Antibody Fv variants against a plasmid stabilization protein

The target was a plasmid stabilization protein. Its binding site spanned helices, strands and loops, and mixed aromatic side chains with polar and charged ones.

Target sequence: MGVLIQEAASFRLDEIYRYTRDTWGDDQAEKYITGLWIEMQGASSRPVPAEFGVNGYFFRYQSHFVYWRRLSSGDIGIVTILHQRMHQIAQLKDEFGD

Starting Fv: VH: EVQLVQSGAEVKKPGSSVKVSCKASGGSFSNSIISWVRQAPGQGLEWMGVIIVAFRKTNYAQKFQGRVTITADESTSTAYMELSSLRSEDTAVYYCAREFGSRGGGPSWGQGTLVTVSS VL: NFMLTQPHSVSESPGKTVTISCTRSSGSIGAFAVQWYQQRPGSAPTTVIYEDNKRPSGVPDRFSGSIDSSSNSASLTISGLKTEDEADYYCQSLDLYSTDDVFGGGTKLTVL

The predicted pose of the binder on its target:
Amino acid sequence: MGVLIQEAASFRLDEIYRYTRDTWGDDQAEKYITGLWIEMQGASSRPVPAEFGVNGYFFRYQSHFVYWRRLSSGDIGIVTILHQRMHQIAQLKDEFGD
Amino acid sequence: EVQLVQSGAEVKKPGSSVKVSCKASGGSFSNSIISWVRQAPGQGLEWMGVIIVAFRKTNYAQKFQGRVTITADESTSTAYMELSSLRSEDTAVYYCAREFGSRGGGPSWGQGTLVTVSS
Amino acid sequence: NFMLTQPHSVSESPGKTVTISCTRSSGSIGAFAVQWYQQRPGSAPTTVIYEDNKRPSGVPDRFSGSIDSSSNSASLTISGLKTEDEADYYCQSLDLYSTDDVFGGGTKLTVL
């Protein structure tokens, strides 16, 4: 079982990296991204259904929510990563593709 | 060290407006998330709204919608909260609080700004 | 929005342990980070717990936070109480839909 980072999630990871590096330096940015990636590897073992009318799951990592879904291959797809203060409904509709 | 320094106390008349400043130091201002919280005398903390500086996105508590405006000036690393149509019940200490989206530690709080609304 | 309910006051003697509860009225307490703030009289709030159970630098380890999913509540526990702990304590969490911060009503801790 693999973890596939979808296009929206890849963009969000790059934003989080740059934001964290520019604020706290390279070491914190690498730590935060590594932590996100590690938690993604275990996401399917504890599926928590997402709310908001989307067909998927989520977990919290510190200040972010990671949204994921099962793929037909048996892998999981990381759909997007949203900061907890962003409006979840509007962003999820855009990034899950309805 | 992350610090927030707010503007000084103000005395205002009913019907006027007040604009409180919150100057941030330490960390990247553009990556800041700045909330405004007030506390009337003898009362608890009341959330007013937030700005996500990087996206210039605001969210306001329904109670203050239409009367509050939160802005940020990146060139001076300063956030502002403006409350219009002041009434005596708006007398409170106004706090700013700052956090960042990818580091723990929780918010840091400004020292507070007393706004007194009296005729 | 949801509500966060705290007891109005608690008291306990120096050296003892106190727990302050924070119950969420709807939605899962565990889905969003819970913060705890200490406010001494005449002072700004300071963060004593963030992300449910983490302490900022400089906060003593006698402060701890926990989540109880079965009662849909968070708790702040202060062990080895000192007179300097006498303050108001507020819990805070986020509403997922509106992204509003929601504060509990506050708890006055008296150390006698």
């Amino acid at each position: 079982m693999g973890v596939l980072i979808q296009e929206a999630a890849s963009f969000r990871l790059d934003e989080i990296y740059r934001y964290t590096r520019d604020t706290w330096g390279d070491d914190q940015a690498e730590k935060y991204i590594t932590g996100l990636w590690i938690e993604m590897q275990g996401a399917s073992s504890r599926p928590v259904p997402a709310e908001f009318g989307v067909n998927g799951y989520f977990f919290r990592y510190q200040s972010h929510f990671v949204y994921w879904r099962r793929l037909s291959s048996g892998d999981i797809g990381i759909v997007t990563i949203l900061h907890q203060r962003m409006h979840q409904i509007a962003q999820l509709k855009d990034e899950f593709g309805d | 060290e992350v610090q927030l320094v707010q503007s000084g106390a103000e005395v205002k008349k009913p019907g006027s407006s007040v604009k409180v400043s919150c100057k941030a130091s330490g960390g990247s201002f553009s990556n800041s998330i700045i909330s405004w919280v007030r506390q009337a005398p003898g009362q608890g903390l009341e959330w007013m709204g937030v700005i996500i500086v990087a996206f210039r996105k605001t969210n306001y508590a329904q109670k203050f919608q239409g009367r509050v405006t939160i802005t940020a000036d990146e060139s001076t690393s300063t956030a502002y909260m403006e409350l219009s149509s002041l009434r005596s019940e708006d007398t409170a200490v106004y706090y700013c609080a700052r956090e960042f989206g990818s580091r723990g530690g929780g918010p840091s709080w400004g020292q507070g700004t007393l706004v007194t609304v009296s005729s | 929005n949801f509500m966060l309910t705290q007891p109005h006051s608690v008291s306990e003697s120096p050296g003892k342990t106190v727990t302050i509860s924070c119950t969420r009225s709807s939605g899962s307490i565990g889905a969003f980070a819970v913060q705890w703030y200490q406010q001494r009289p005449g002072s700004a709030p300071t963060t004593v717990i963030y992300e449910d159970n983490k302490r900022p630098s400089g906060v003593p380890d006698r402060f701890s936070g926990s989540i109880d999913s079965s009662s849909n509540s968070a708790s702040l526990t202060i062990s080895g109480l000192k007179t300097e702990d006498e303050a108001d304590y507020y819990c805070q969490s986020l509403d997922l839909y509106s992204t509003d911060d929601v504060f509990g009503g506050g708890t006055k801790l008296t150390v006698l």

All structures and changes in binding described here were computed, and none was measured. Binder residues carry H: for the heavy chain or L: for the light chain, and target residues have no prefix. Numbering runs sequentially along each chain and follows no antibody scheme. Each trial was built on the template, the best design up to that point.

Trial 1 made L:Leu96→Ile in CDR-L3. The starting design could not be placed reliably on the target, so the leucine's contacts were unknown. The mutation improved predicted binding, and the variant became the template. In the now defined complex, L:Ile96 lay against Phe52 and Phe65. Isoleucine is the same size as leucine but branches closer to the backbone, a shape that may have fitted these rings better.

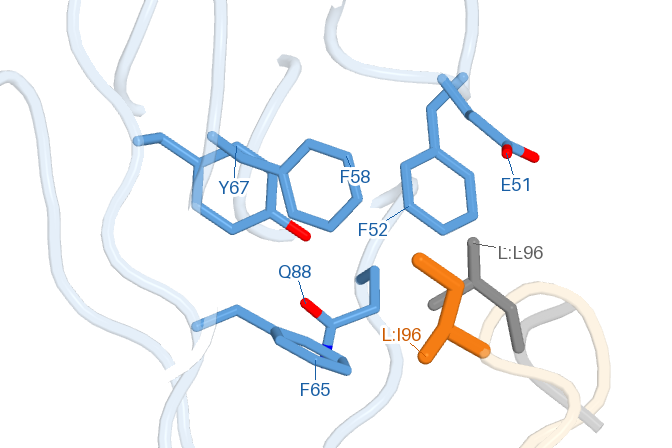
L:Leu96→Ile, with the old side chain in gray, the new one in orange, and target residues including Phe52, Phe58 and Phe65 in blue. The close-ups each come from a single predicted structure, whose polar contacts are dashed; a bond that most other predictions lack is treated as absent in the text.

Trial 2 made H:Ser102→Val/L:Thr99→Asp. In CDR-H3, H:Ser102 touched Tyr19, Thr20 and Tyr32, with a hydrogen bond to Thr20 and a backbone hydrogen bond to Gln28. In CDR-L3, L:Thr99 rested on Arg85 and His87. Adding the pair was predicted to make binding weaker, and it was dropped. No trustworthy structure emerged. Valine lacks the hydroxyl that bonded to Thr20, and aspartate is costly to remove from water, so either could have contributed.

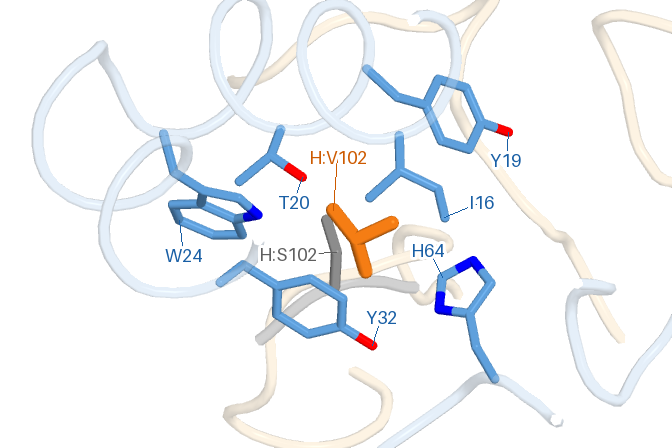
H:Ser102→Val beside target Tyr19, Thr20 and Tyr32.

Trial 3 made H:Lys57→Leu/H:Ser102→Met. The CDR-H2 lysine had no lasting contact with the target, while the serine sat among Tyr19, Thr20 and Tyr32. Modelled engagement of the target waned sharply, and the template stayed. The variant's placement was uncertain. The earlier contacts made position 102 the likelier cause, though this pair could not separate the two.

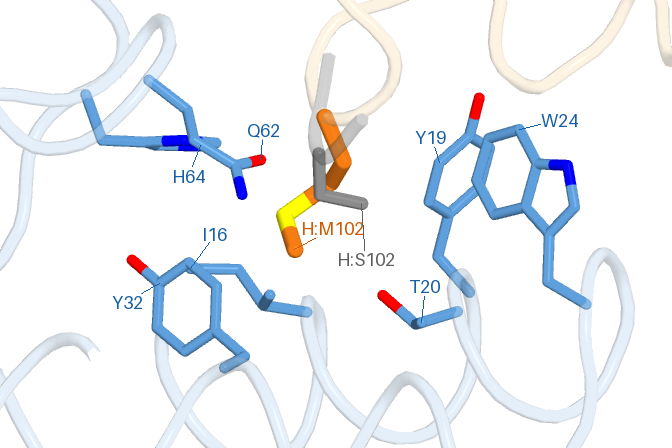
H:Ser102→Met with target Tyr19, Thr20, Tyr32 and Gln62.

Trial 4 made H:Ser102→Met alone, replacing the hydrogen-bond partner of Thr20. This variant fell far short of the template in predicted binding and was set aside. Again there was no dependable complex. Methionine was thus sufficient for a large loss, probably because a long nonpolar chain did not suit a space that held a small polar group.

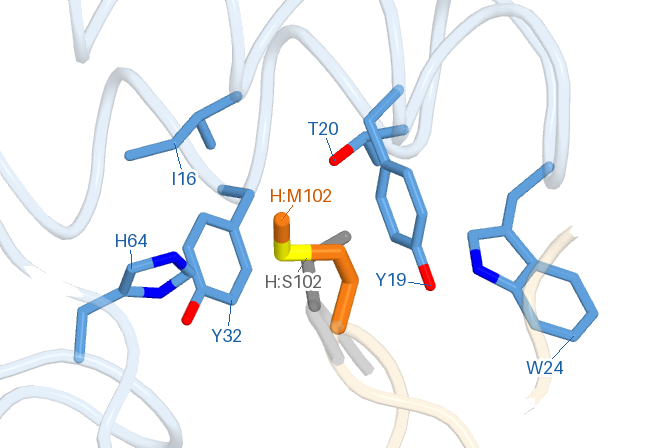
H:Ser102→Met with target Ile16, Tyr19, Thr20 and Trp24.

Trial 5 made H:Ser102→Arg, at the same contact with Tyr19, Thr20 and Tyr32. It made for a far worse predicted binder and was not kept. The Fv found no clear position on the target. Arginine can donate hydrogen bonds, so polarity alone seemed insufficient here, and its length or charge was a likely obstacle.

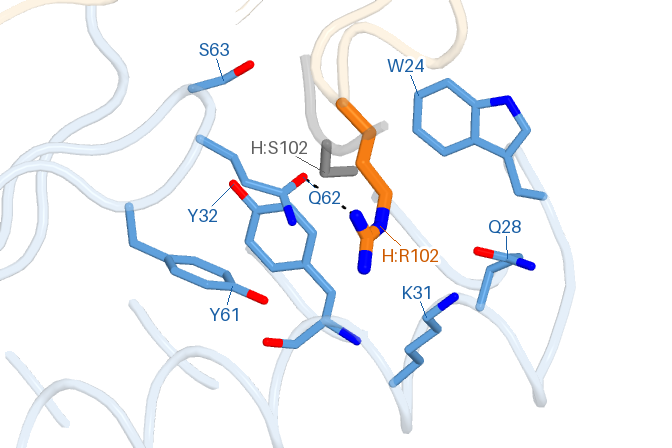
H:Ser102→Arg near target Trp24, Gln28, Tyr32 and Gln62.

Trial 6 made L:Ala33→Asp/L:Tyr97→Asn. The CDR-L1 alanine only grazed Arg60, while the CDR-L3 tyrosine lay against Glu51 and Phe52 and hydrogen-bonded to Glu51. The pair weakened predicted binding and was dropped. The model was too uncertain to show whether aspartate reached Arg60. Losing the aromatic ring or crowding the alanine's place with a charge could each have been responsible.

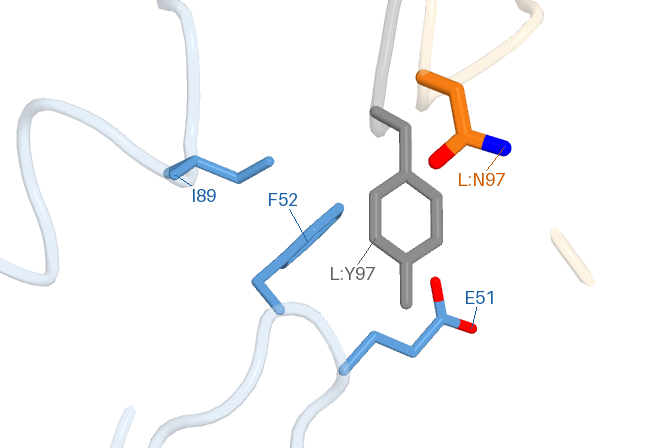
L:Tyr97→Asn beside target Glu51, Phe52 and Ile89.

Trial 7 made H:Asn31→Ser in CDR-H1. The asparagine touched Tyr19 and Thr23, with a backbone hydrogen bond to the first and a hydrogen bond to the second. With serine, binding was expected to be about the same, and the template was retained. Serine reproduced all these contacts, although H:Gly101 lost its backbone bond to Ser63. Either small polar side chain apparently served this part of the helix.

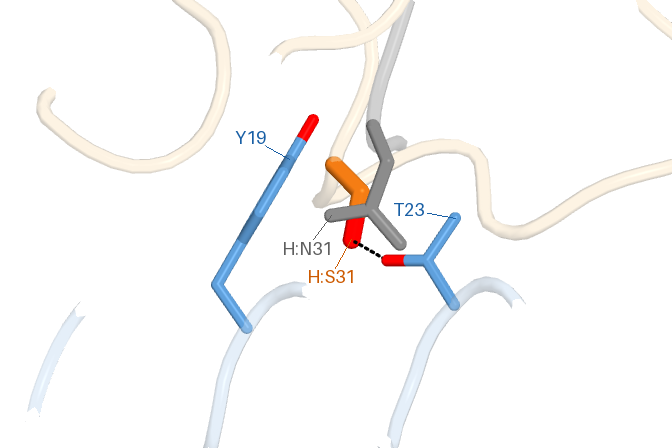
H:Asn31→Ser beside target Tyr19 and Thr23.

Trial 8 made H:Asn31→Ile/H:Ser102→Pro. Both original residues touched Tyr19, and they hydrogen-bonded to Thr23 and Thr20 respectively. Computed engagement fell steeply, and neither mutation was kept. No contacts could be read with confidence. The pair removed two polar side chains facing the helix, and proline may also have strained CDR-H3 at this position.

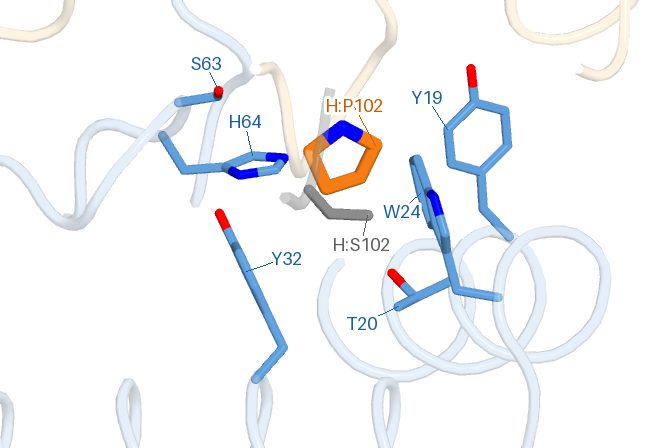
H:Ser102→Pro among target Tyr19, Thr20, Trp24 and Tyr32.

Trial 9 made H:Ser102→Ala/L:Ile96→Leu, changing the partner of Thr20 and restoring leucine where isoleucine met Phe52 and Phe65. The variant underperformed the template in predicted binding and was discarded. Its orientation on the target was unresolved. Leucine had already ranked below isoleucine, so the cost of removing the serine hydroxyl could not be judged separately.

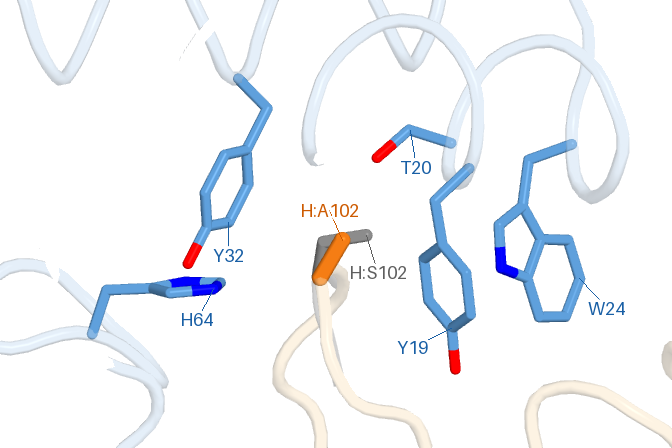
H:Ser102→Ala with target Tyr19, Thr20 and Tyr32.

Trial 10 made H:Ser102→Phe/L:Ala31→Asn. The serine was bonded to Thr20, and the CDR-L1 alanine touched Phe58. The result was a much worse binder by prediction, leaving the template in place. No reliable arrangement was found. A phenyl ring was plausibly too large for the serine's space, and a polar amide may have been a poor partner for Phe58.

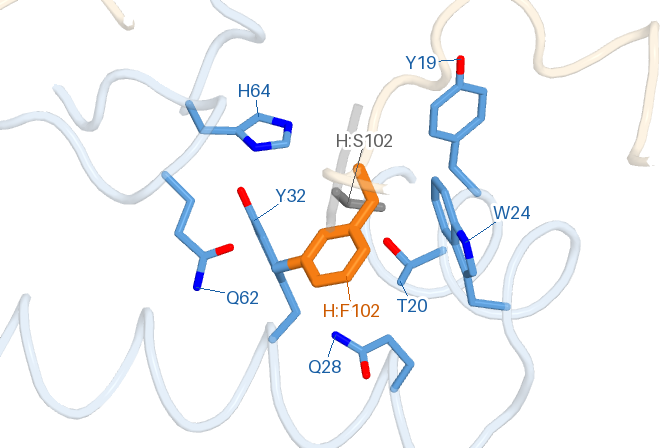
H:Ser102→Phe among target Tyr19, Thr20, Trp24 and Tyr32.

Trial 11 made H:Gly101→Leu in CDR-H3, where glycine offered only a backbone hydrogen bond to Ser63. The mutation improved predicted binding and was carried forward. Leucine packed against Tyr19 and His83 and made a backbone hydrogen bond to His83. Elsewhere, L:Tyr97 gained contact with Ile89, while the backbone bonds from H:Asn31 to Tyr19 and from H:Ser102 to Gln28 disappeared. Covering two rings with a nonpolar side chain probably outweighed those losses.

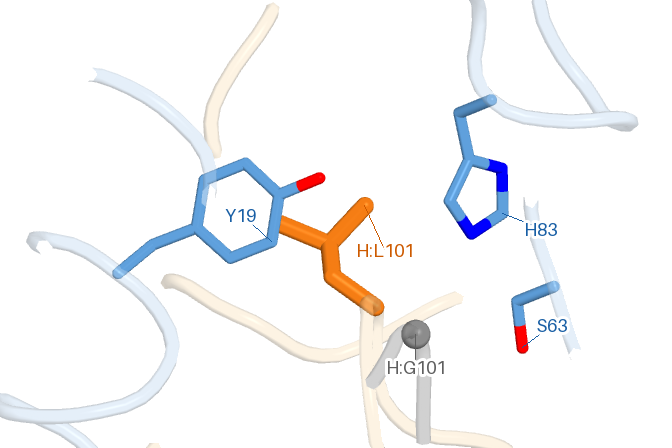
H:Gly101→Leu with target Tyr19, Ser63 and His83.

Trial 12 made H:Phe55→Tyr/L:Ala31→Ile. The CDR-H2 phenylalanine rested on Met86, and in this template the alanine had a backbone hydrogen bond to Arg60. Adding both was predicted to tighten binding, and they entered the template. L:Ile31 kept the backbone bond and reached Phe58 and Phe65, whereas H:Tyr55 only brushed Glu15 and Tyr19. The light chain also resettled. L:Phe32 gained a backbone bond to Arg60, L:Leu94 met Arg85, and L:Tyr97 traded Phe52 for Glu51, while L:Ile96 left Phe65 and L:Thr99 left His87. Isoleucine's packing on the aromatic patch was a plausible source of the gain, but neither mutation was tested alone.

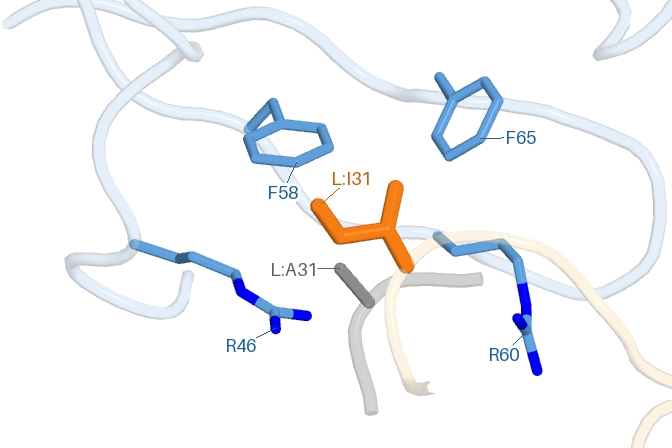
L:Ala31→Ile beside target Phe58, Arg60 and Phe65.

Trial 13 made H:Asn31→Thr/H:Arg103→Pro. The asparagine now touched only Tyr19, and the CDR-H3 arginine made glancing contact with Trp24, Gln62 and Ser63. Predicted engagement intensified, and this variant became the template. H:Thr31 kept Tyr19 and hydrogen-bonded to Thr23, while H:Pro103 settled against Tyr32, Gln62 and Ser63. H:Tyr55 picked up Met86, and L:Ile31 replaced L:Tyr97 against Glu51. A compact, rigid proline may have fitted better than a mobile arginine, and the threonine's hydrogen bond may also have helped.

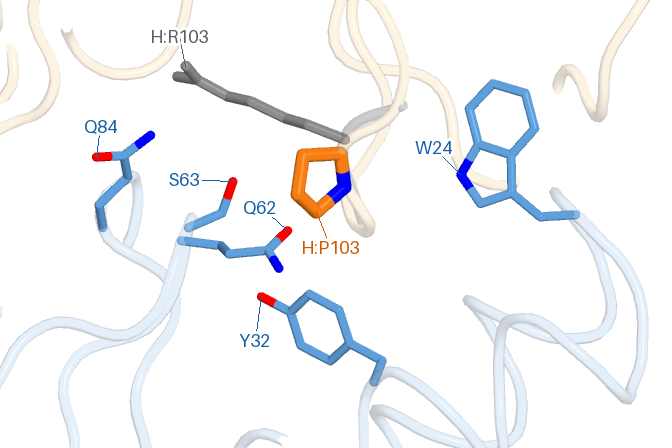
H:Arg103→Pro with target Trp24, Tyr32, Gln62 and Ser63.

Trial 14 made H:Ser102→Asp/L:Phe32→Tyr. The serine touched Tyr19 and Thr20, with a hydrogen bond to Thr20 and a backbone bond to Trp24. The CDR-L1 phenylalanine lay on Phe65 and Gln84. The variant trailed the template by a wide margin in computed binding and was dropped. Yet aspartate still bonded to Thr20 and Trp24, added a bond to the Thr20 backbone, and exchanged Tyr19 for Tyr32. L:Tyr32 kept the ring's contacts and made a backbone bond to Arg60, and CDR-H2 gained packing on Tyr19 and Arg85. These contacts did not explain the loss. One possibility was the cost of burying a charge among aromatic residues.

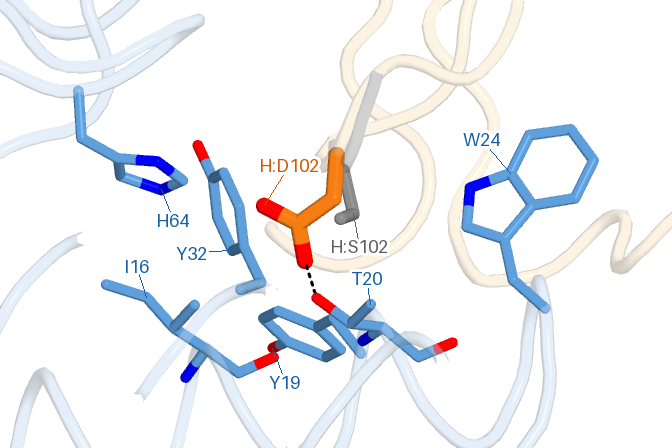
H:Ser102→Asp among target Tyr19, Thr20, Trp24 and Tyr32.

Trial 15 made H:Leu101→Trp/L:Tyr97→Asn. The leucine lay against Tyr19 and His83, and the tyrosine touched Ile89 and had a backbone hydrogen bond to His87. The pair made for a worse predicted binder and was not adopted. Tryptophan kept the leucine's contacts, reached Met86 and hydrogen-bonded to His64, while Tyr19 lost H:Ser102 and gained H:Ala54. L:Asn97 held the backbone bond but lost Ile89. That lost packing, or disturbance of CDR-H3 by the larger ring, may have outweighed the added contacts.

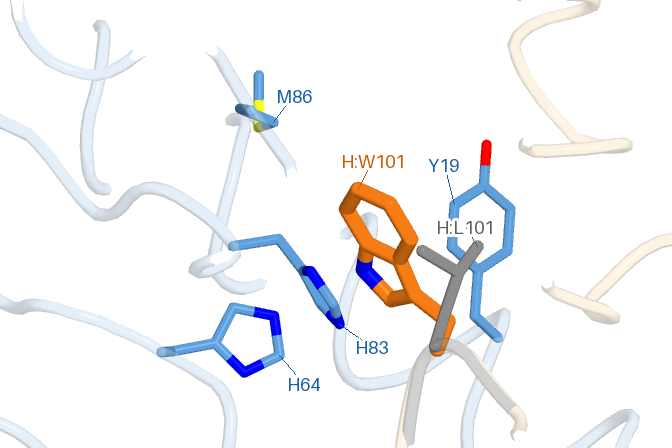
H:Leu101→Trp with target Tyr19, His64, His83 and Met86.

Trial 16 made L:Thr99→Val, where threonine only skimmed the loop from Gln84 to His87. The mutation had essentially no effect on predicted binding, so the template stood. Valine packed against Arg85 and His87, L:Tyr97 regained Glu51, and L:Ile31 moved from Glu51 to Pro49. Threonine and valine are similar in shape, and the hydroxyl seemed to matter little here.

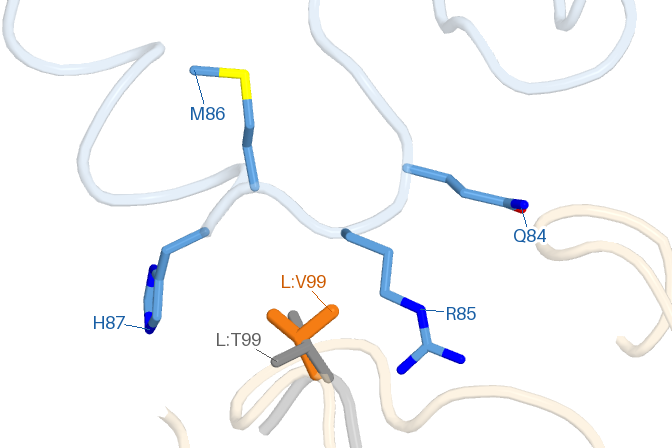
L:Thr99→Val beside target Gln84, Arg85, Met86 and His87.

Trial 17 made L:Ser28→Lys/L:Tyr97→Leu. The CDR-L1 serine scarcely reached Glu51, and the tyrosine contacted His87 and Ile89. Binding was expected to be little different with the pair, which was not carried forward. Lysine found no stable partner, and leucine made only faint contact with His87 and Ile89. L:Ala33 gained a backbone bond to Gln84, and L:Ile31 lost Glu51. The ring at L:97 therefore seemed dispensable, unless other changes compensated.

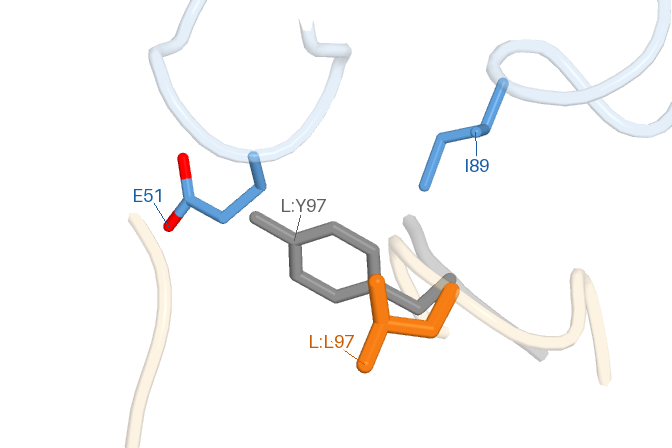
L:Tyr97→Leu with target Glu51 and Ile89.

Trial 18 made L:Asp101→Gln in CDR-L3, where aspartate formed a salt bridge with Arg85. Modelled engagement waned, and the aspartate was retained. Glutamine still touched Arg85 and hydrogen-bonded to it. H:Ile52, H:Tyr55 and L:Lys54 gained contacts with Arg85, Glu15 and Gln62 respectively, while L:Ile31 lost Glu51 and L:Phe32 lost Gln84. A neutral hydrogen bond probably could not replace the attraction between opposite charges.

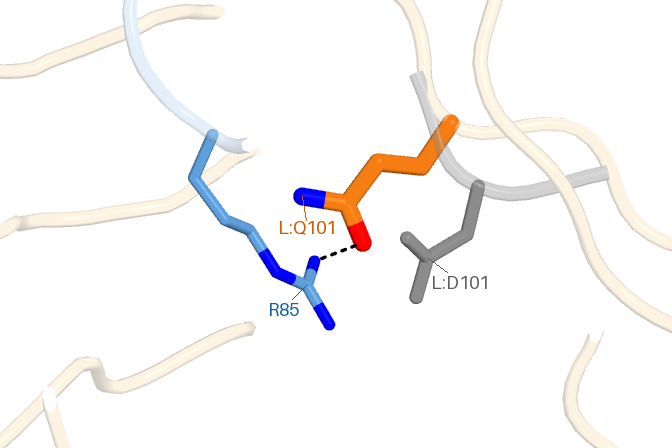
L:Asp101→Gln beside target Arg85.

The best design overall was the template from trial 13, carrying H:Asn31→Thr/H:Phe55→Tyr/H:Gly101→Leu/H:Arg103→Pro/L:Ala31→Ile/L:Leu96→Ile. Its predicted binding was far better than that of the start, and its interface was modelled with confidence.

Final Fv: VH: EVQLVQSGAEVKKPGSSVKVSCKASGGSFSTSIISWVRQAPGQGLEWMGVIIVAYRKTNYAQKFQGRVTITADESTSTAYMELSSLRSEDTAVYYCAREFLSPGGGPSWGQGTLVTVSS VL: NFMLTQPHSVSESPGKTVTISCTRSSGSIGIFAVQWYQQRPGSAPTTVIYEDNKRPSGVPDRFSGSIDSSSNSASLTISGLKTEDEADYYCQSLDIYSTDDVFGGGTKLTVL

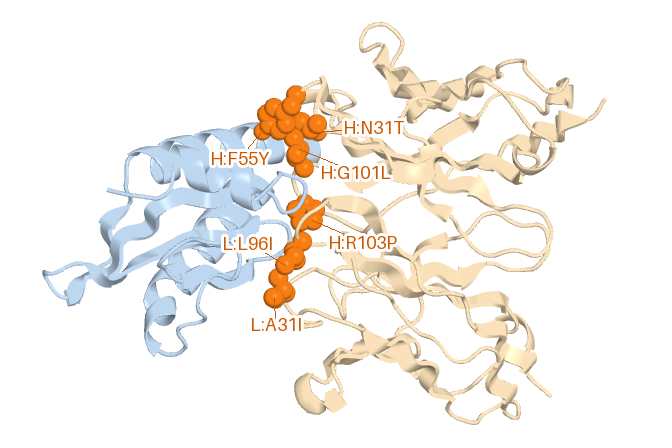
The whole final complex, with the target in pale blue, the binder in pale orange, and side chains that differ from the start as orange spheres.

The predictions favored a closely fitted CDR-H3. Leucine at H:101 covered Tyr19 and His83, a small neutral serine at H:102 bonded to Thr20, and proline at H:103 met Tyr32, Gln62 and Ser63. Alongside them, H:Phe100 lay on Thr23 and Trp24, a small polar residue at H:31 served Tyr19 and Thr23, and H:Tyr55 touched Met86 and hydrogen-bonded to Glu15. On the light chain, they favored branched nonpolar residues, isoleucine at L:31 and L:96, against the patch of Phe52, Phe58 and Phe65, with L:Phe32 beside them. The choices at H:31, H:55, H:103 and L:31 were adopted in pairs, so their separate worth remained uncertain.

The favored design also met the target's arginines with acids, H:Glu99 and L:Asp101 at Arg85 and L:Asp52 at Arg60, although only L:Asp101 was varied. The predictions argued against neutralizing that residue and, less directly, against asparagine at L:97, while valine at L:99 was tolerated. Most strongly, they argued against replacing H:Ser102. Methionine and arginine each caused a large predicted loss alone, and every pair that changed this serine also ranked below its template.